Target, methylated-DNA-[protein]-cysteine S-methyltransferase DNA binding domain-containing protein from Planctomycetota: MASTRAAEVAEVLWELKRAGKVATYTAIARRAGFSAGANGRAMKACLKTIRRDWPHLQWWRAISDDKTVKAGGEQEGHLKEIGIEPSGDPQDGRASLIVEDEAVMNWEAAEETEAAELG

Starting nanobody, numbered sequentially: QVQLVESGGGLVQPGGSLRLSCAASRSLSSRTITGWYRQAPGKERESVASHDDGDPDYYADSVKGRFTISRDNAKNTVYLQMNSLKPEDTAVYYCTTLDLRGSQASWGQGTQVTVSS

Computed backbone of the complex, before any changes:
């Protein structure tokens, strides 16, 4: 049996990809039915598994709750490509992100739109 | 709860080819990501190829141009064509599926590939 939190997170990441959006660790974990844990530990473990096992899923759409990334890292590069820019100088090796409301996933609005299109 | 059974592994000389098959116990939906990963003794497993409809297939840098993933939905089977095999390709190869509609991940039991003189 291979059902895991990582598989549930992978489905949420796929939803984010379809919508072109990002989401915080807490929001993703809630959507997937679990807690992100202290400092997002549970979510970080899921993302490591997804990056290893499902490398074409866009793991980088999951952002930490404080909206920071490793400065100069791979996630920062991906976010820049879709228009999410760091702001200011990095602190402790992490860059703060400018995340506009329109870039953040809203499952209620997305579900209403999808249902109307199918109906 | 799809069951996956890999086959087609074996011993082959460098430069040879093998085709791995992965038979699924039931139909795979169009929302199913399929893939192959491998694990050599003492190493962490690595994804070598995967397929998600609507995206280009993924290949690890070490296998690009040599390996091809494919899927036959009528037979519920995923394939990995491995050409120009090298000793470093020696590993147990596992088929995986992730059905996005039910958040169900499945793995097979693995098939051994050994590339040696």
């Amino acid at each position: 049996m291979a059902s895991t939190r990582a598989a549930e997170v992978a489905e949420v990441l796929w939803e984010l990809k379809r919508a072109g959006k990002v989401a915080t660790y807490t929001a993703i974990a809630r959507r997937a039915g679990f807690s992100a844990g202290a400092n997002g530990r549970a979510m970080k473990a899921c993302l490591k598994t997804i990056r290893r096992d499902w490398p074409h899923l866009q793991w980088w759409r999951a952002i930490s709750d404080d909206k920071t990334v490793k400065a100069g890292g791979e996630q920062e590069g991906h976010l820049k490509e879709i228009g999410i820019e760091p702001s200011g100088d990095p602190q402790d090796g992490r860059a703060s992100l400018i995340v506009e409301d329109e870039a953040v996933m809203n499952w209620e609005a997305a579900e209403e739109t999808e249902a109307a299109e199918l109906g | 709860q799809v069951q996956l059974v890999e086959s087609g592994g074996g011993l082959v000389q460098p430069g040879g080819s093998l085709r791995l098959s992965c038979a699924a116990s039931r139909s795979l939906s169009s929302r199913t990501i399929t893939g192959w990963y491998r694990q050599a003794p003492g190493k962490e497993r690595e994804s070598v190829a995967s397929h998600d409809d609507g995206d280009p297939d993924y290949y690890a840098d070490s296998v690009k141009g040599r390996f091809t993933i494919s899927r036959d939905n009528a037979k519920n089977t995923v394939y990995l064509q491995m050409n120009s095999l090298k000793p470093e390709d020696t590993a147990v190869y596992y088929c995986t599926t992730l059905d996005l509609r039910g958040s169900q991940a499945s793995w097979g039991q693995g098939t051994q590939v050994t590339v040696s003189s």

All structures and binding effects here were predicted by computation, and none was measured.

## Round 1

T96F/L100E changed CDR3 of the starting binder, which had no reliable pose from which to read contacts. With these substitutions applied, predicted binding was reduced. The variant also lacked a reliable pose, leaving the cause open.

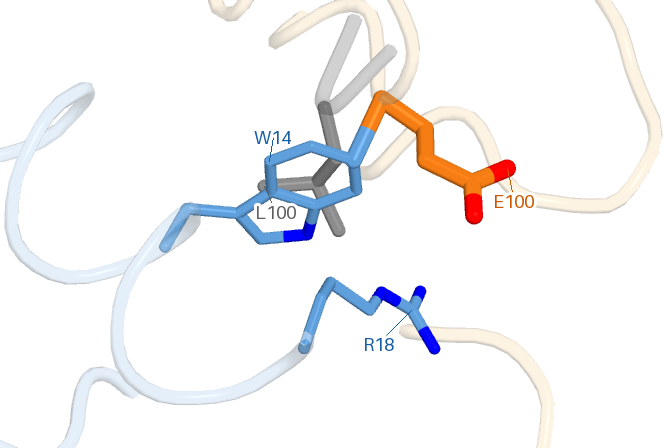
L100E near target W14 and R18, with the old binder overlaid on the new pose (old side chain gray, new orange, target blue). The close-ups each come from a single predicted structure, whose polar contacts are dashed; the discussion ignores those that don't recur across predictions.

## Round 2

L98I/L100F exchanged two CDR3 leucines, their contacts unknown, for other hydrophobic residues. When introduced into the starting binder, the pair impaired modelled binding. The altered branching and added ring yielded no dependable placement.

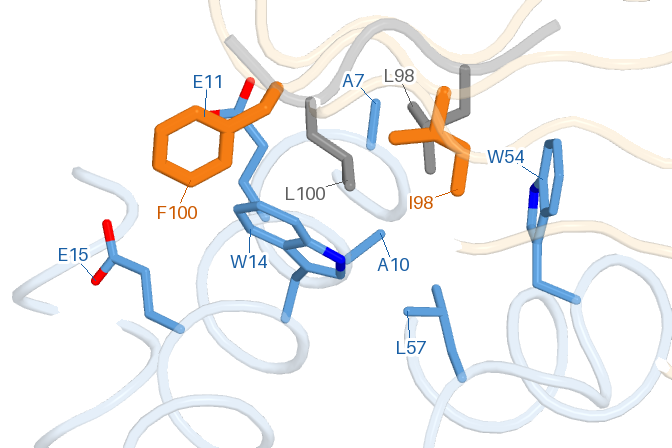
L98I/L100F with target A7, A10, W14, W54 and L57.

## Round 3

T96N/L98F put an amide and an aromatic ring into CDR3. The variant was predicted to bind less strongly than the running best. Its position on the target was too uncertain to suggest why.

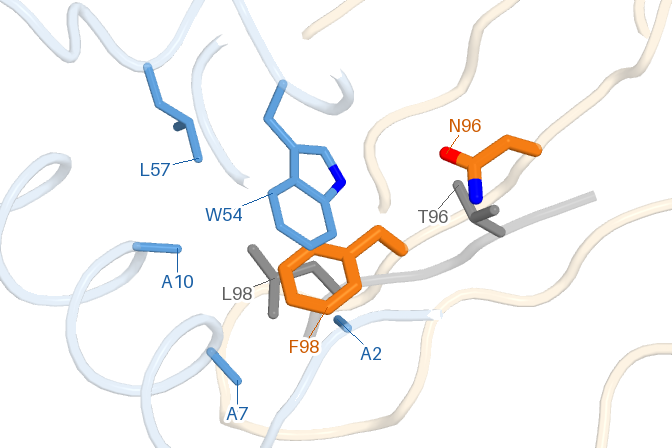
T96N/L98F with target A2, A7, A10, W54 and L57.

## Round 4

L98A/A105E shortened one CDR3 side chain and made another acidic. On introducing them, we saw looser computed binding, again without a trustworthy pose. The starting design remained the running best.

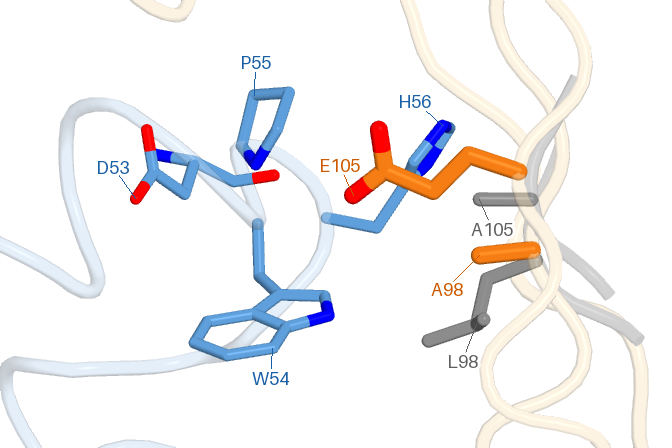
L98A/A105E near target D53, W54, P55 and H56, with the old binder overlaid on the new pose.

## Round 5

D52F/A105E paired the same glutamate with a phenylalanine in CDR2; neither old residue had assignable contacts. With these applied, predicted binding was greatly enhanced, and the variant became the running best.

A defined pose emerged. Binder F52 lay against target W14 and H56, while binder E105 rested on target W54 despite the like charge of target D53 nearby. Trading a carboxylate for a ring probably suited the aromatic patch, although D52F was never tested alone.

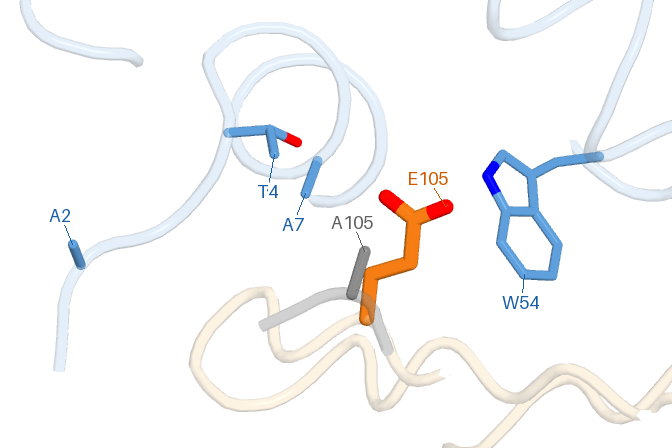
A105E with target A2, T4, A7 and W54.

## Round 6

R31D/D55E/S103R touched all three CDRs. Binder R31 had contacted target W14, close to positively charged R18. Binder D55 had a salt bridge to target K17 and a hydrogen bond to H56, and binder S103 had hydrogen-bonded to target E8, E11 and the A7 backbone. Together, the substitutions improved predicted binding and were carried forward.

D31 and E55 preserved their predecessors' packing or bonds. R103 formed a salt bridge with target E11 and a hydrogen bond to the backbone of target R31, despite that residue's like charge. Better charge matching may explain the gain, though binder R101 now sat near target R18.

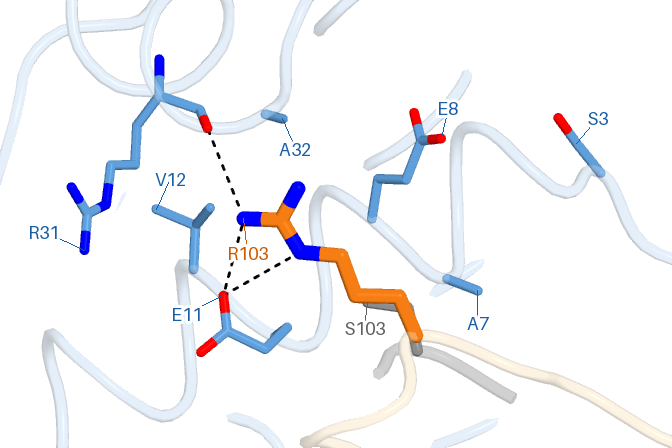
S103R with target A7, E8, E11 and R31.

## Round 7

R101P/E105A replaced an arginine lying on target W14 and a glutamate lying on target A2 and W54. The variant was predicted to bind far less strongly than the running best.

P101 only grazed target E11, and A105 hardly reached W54. Binder L98 and L100 also lost target A7 and L57, respectively. Looser CDR3 packing probably outweighed the contacts gained elsewhere.

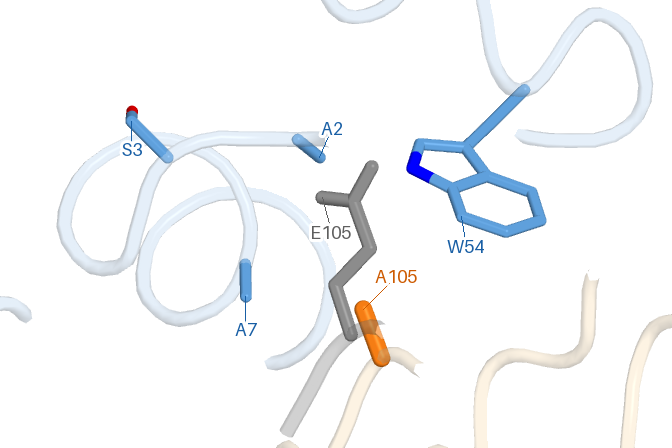
E105A with target A2, S3, A7 and W54.

## Round 8

F52L/E55D/R101L altered the ring on target W14 and H56, the glutamate bridging to target K17, and the arginine on W14. On introducing them, we saw much looser modelled binding. The binder could no longer be placed reliably, so no particular lost contact could be blamed.

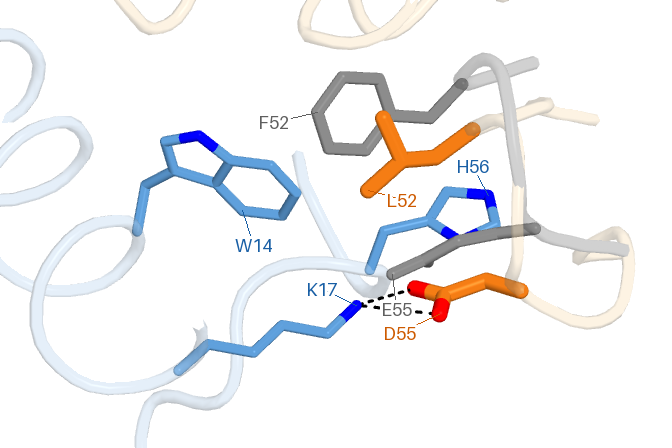
F52L/E55D with target W14, K17 and H56.

## Round 9

Y58V/L98F changed a tyrosine resting on target P55 and a leucine touching target A7 and W54. With both applied, predicted binding was sharply reduced.

V58 still touched P55 and added target H56, while F98 added target A10. Binder R103, however, lost its packing on target E11 and its bond to the target R31 backbone, gaining a salt bridge to E8. The bulkier ring may have displaced CDR3, but the contacts did not readily explain so large a loss.

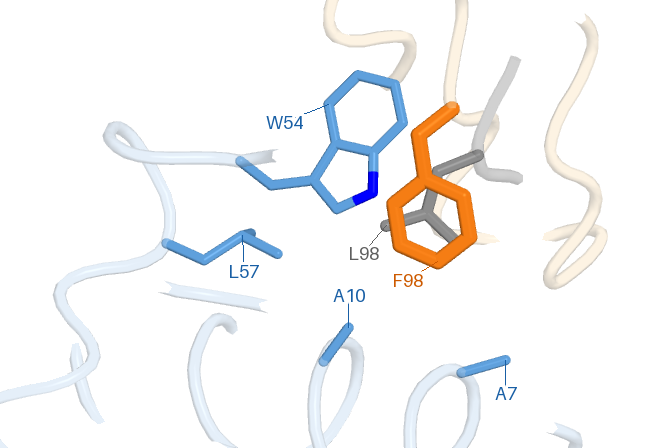
L98F with target A7, A10, W54 and L57.

## Round 10

S50R/L98P replaced the same leucine and a serine that hydrogen-bonded to target H56 through both backbone and side chain. When introduced, the pair severely impaired computed binding, and no credible pose remained. Arginine may have been too large for the serine's place, and proline may have distorted CDR3.

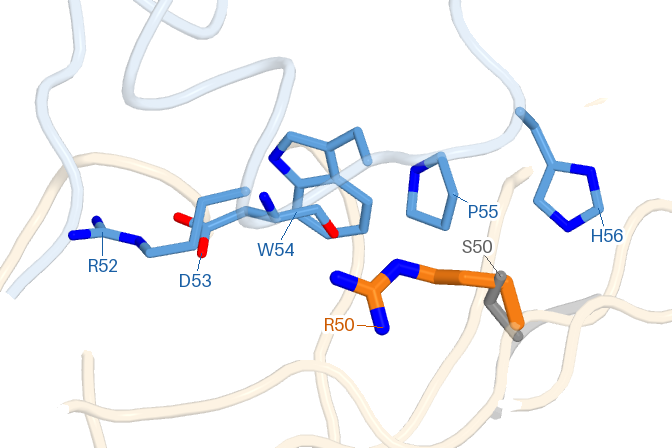
S50R near target D53, W54, P55 and H56, with the variant overlaid on the earlier pose.

## Round 11

R101P/G102R moved an arginine one step along CDR3. R101 had touched target W14 near R18, whereas G102 had no consistent partner. The variant was predicted to bind more strongly than the running best, and took its place.

P101 lay against W14, and R102 made no lasting contact. Relief of repulsion from target R18 was a plausible reason. Since proline was tolerated here, E105A became the likelier source of the loss in round 7.

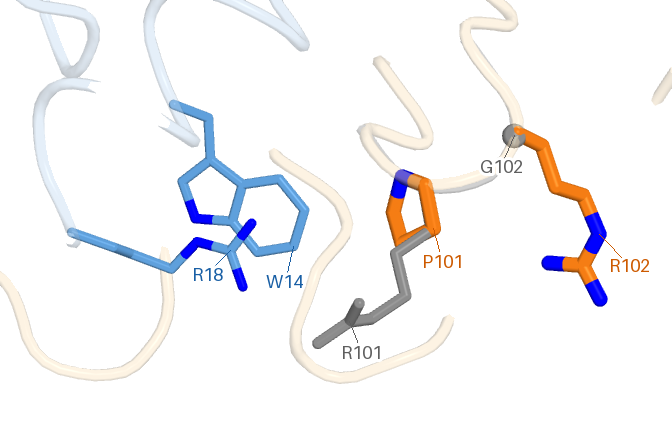
R101P/G102R with target W14 and R18.

## Round 12

D31I/F52M/E105A changed two residues touching target W14, along with the glutamate on target A2 and W54. With these applied, modelled binding was greatly reduced.

M52 retained target W14 and H56, but I31 had no steady partner and A105 only brushed W54. Binder Y37 lost target D53, and binder L100 lost target L57. The echo of round 7 suggested that the longer side chain at 105 helped seat the binder.

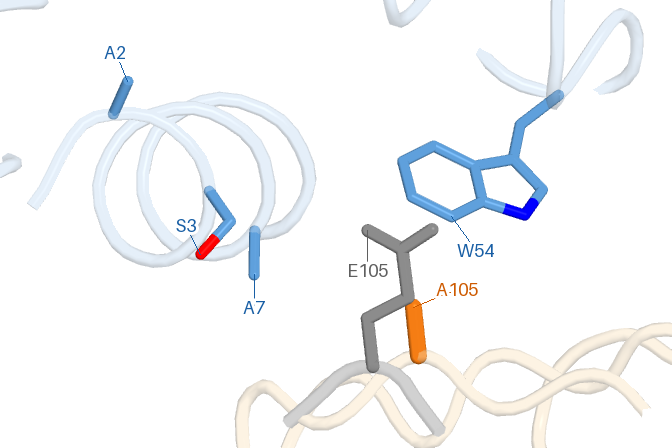
E105A beside target A2, S3, A7 and W54.

## Round 13

T96I/Q104Y enlarged two residues that had only skimmed target W54 and A7, respectively. When introduced, the pair impaired predicted binding.

I96 now packed against W54 and Y104 against target M1. Binder R103 gained bonds to target S3 and E8 but lost its bond to the target R31 backbone, as in round 9. That shift may have cost more than the added packing returned.

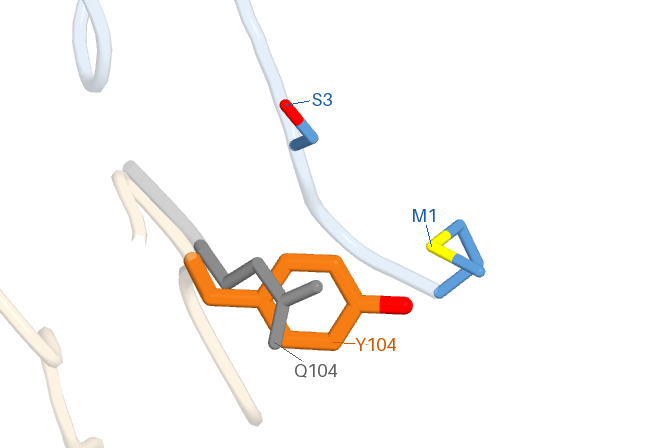
Q104Y with target M1 and S3.

## Round 14

D31W/L100F placed aromatic rings where aspartate had touched target W14 and leucine had nestled among target A10, W14 and L57. The variant was predicted to bind far less strongly than the running best. Its pose was uncertain, so crowding around W14 was only a possible explanation.

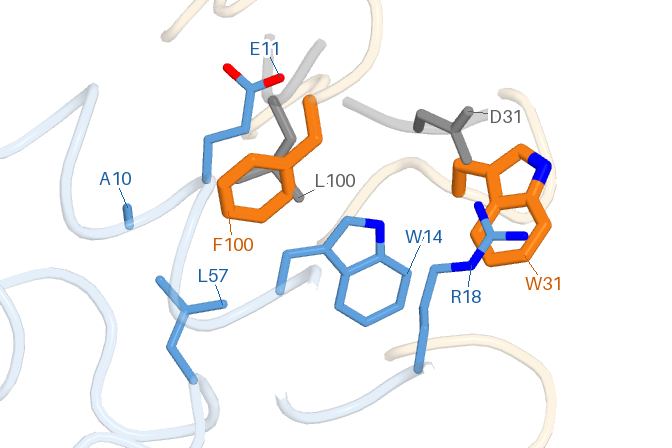
D31W/L100F with target A10, W14, R18 and L57.

## Round 15

D31N/S50D removed a charge beside target W14 and added one where serine had bonded to target H56. On introducing them, we saw much looser computed binding and no settled pose. Aspartate at 50 may have disrupted those hydrogen bonds, though losing the acid at 31 could also have mattered.

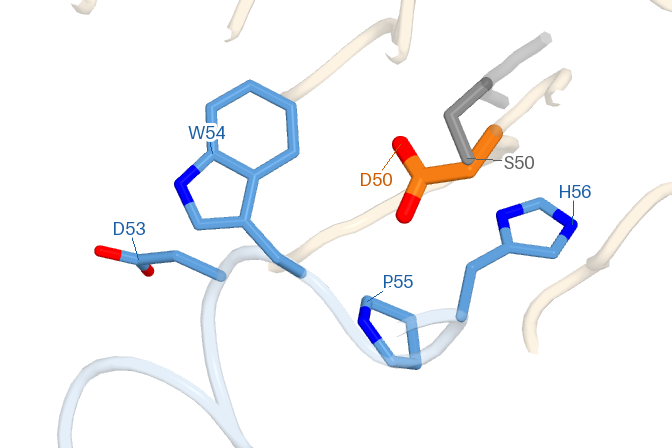
S50D with target D53, W54, P55 and H56.

## Round 16

D31A/S50Y/Y58F changed residues contacting target W14, H56 and P55, respectively. With these applied, predicted binding was steeply reduced, and the pose became unreliable. Every replacement of S50 had ended this way, suggesting a need for a small polar residue, although each came with other substitutions.

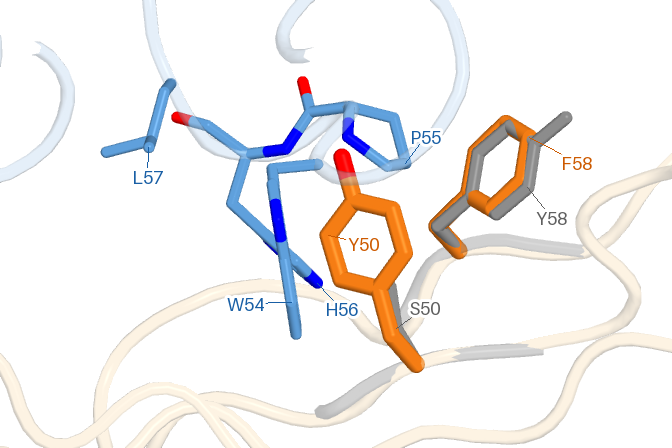
S50Y/Y58F near target W54, P55, H56 and L57, with the variant overlaid on the earlier pose.

## Round 17

F52L/P101G replaced two rings lying on target W14, the first also touching target H56. When introduced, the pair impaired modelled binding.

L52 kept both partners, but G101 made no persistent contact. Glycine may have loosened the loop, and leucine may have covered the aromatic patch less well.

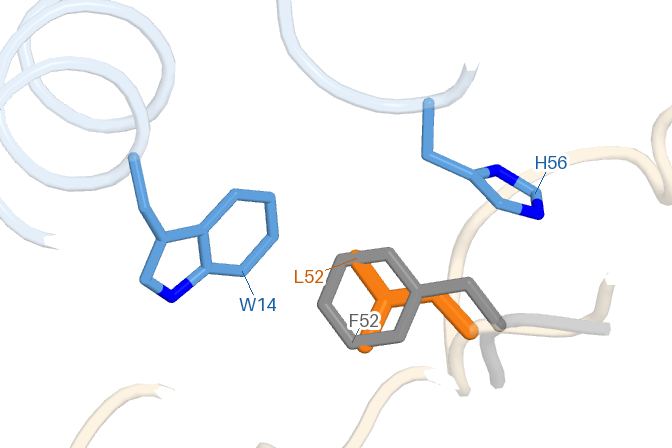
F52L with target W14 and H56.

## Overall best

The round 11 design finished best, with far better predicted binding than the start. It carried R31D/D52F/D55E/R101P/G102R/S103R/A105E.

Final sequence: QVQLVESGGGLVQPGGSLRLSCAASRSLSSDTITGWYRQAPGKERESVASHFDGEPDYYADSVKGRFTISRDNAKNTVYLQMNSLKPEDTAVYYCTTLDLPRRQESWGQGTQVTVSS

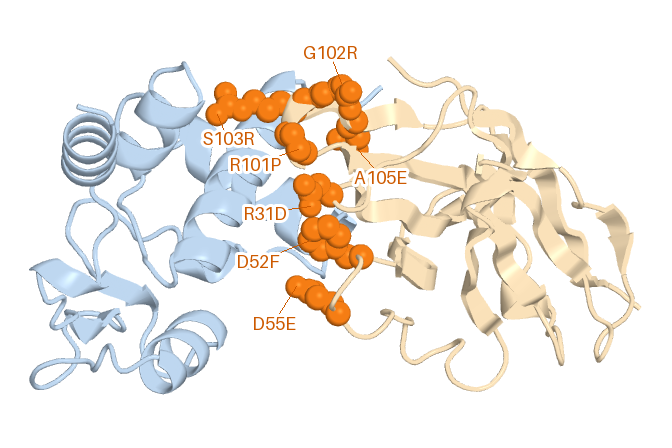
The final complex, with the target pale blue, the binder pale orange and the substituted side chains as orange spheres.

## What the target wants

The predictions favored hydrophobic cover for target W14, W54, H56 and L57, supplied by an aromatic ring at binder position 52, aliphatic I33, L98 and L100, and proline at 101. Binder Y58 covered target P55, and a long side chain at 105 reached target A2 and W54.

Among polar residues, they favored serine at binder position 50 for target H56, tyrosine at 37 for the target D53 backbone, an acid at 55 for target K17, arginine at 103 for target E11, and aspartate at 31 beside target W14.

They argued against positive charge near target R18, replacing binder S50, phenylalanine at 98 or 100, and alanine at 105. Because substitutions always came in groups, these preferences for single positions remained inferences.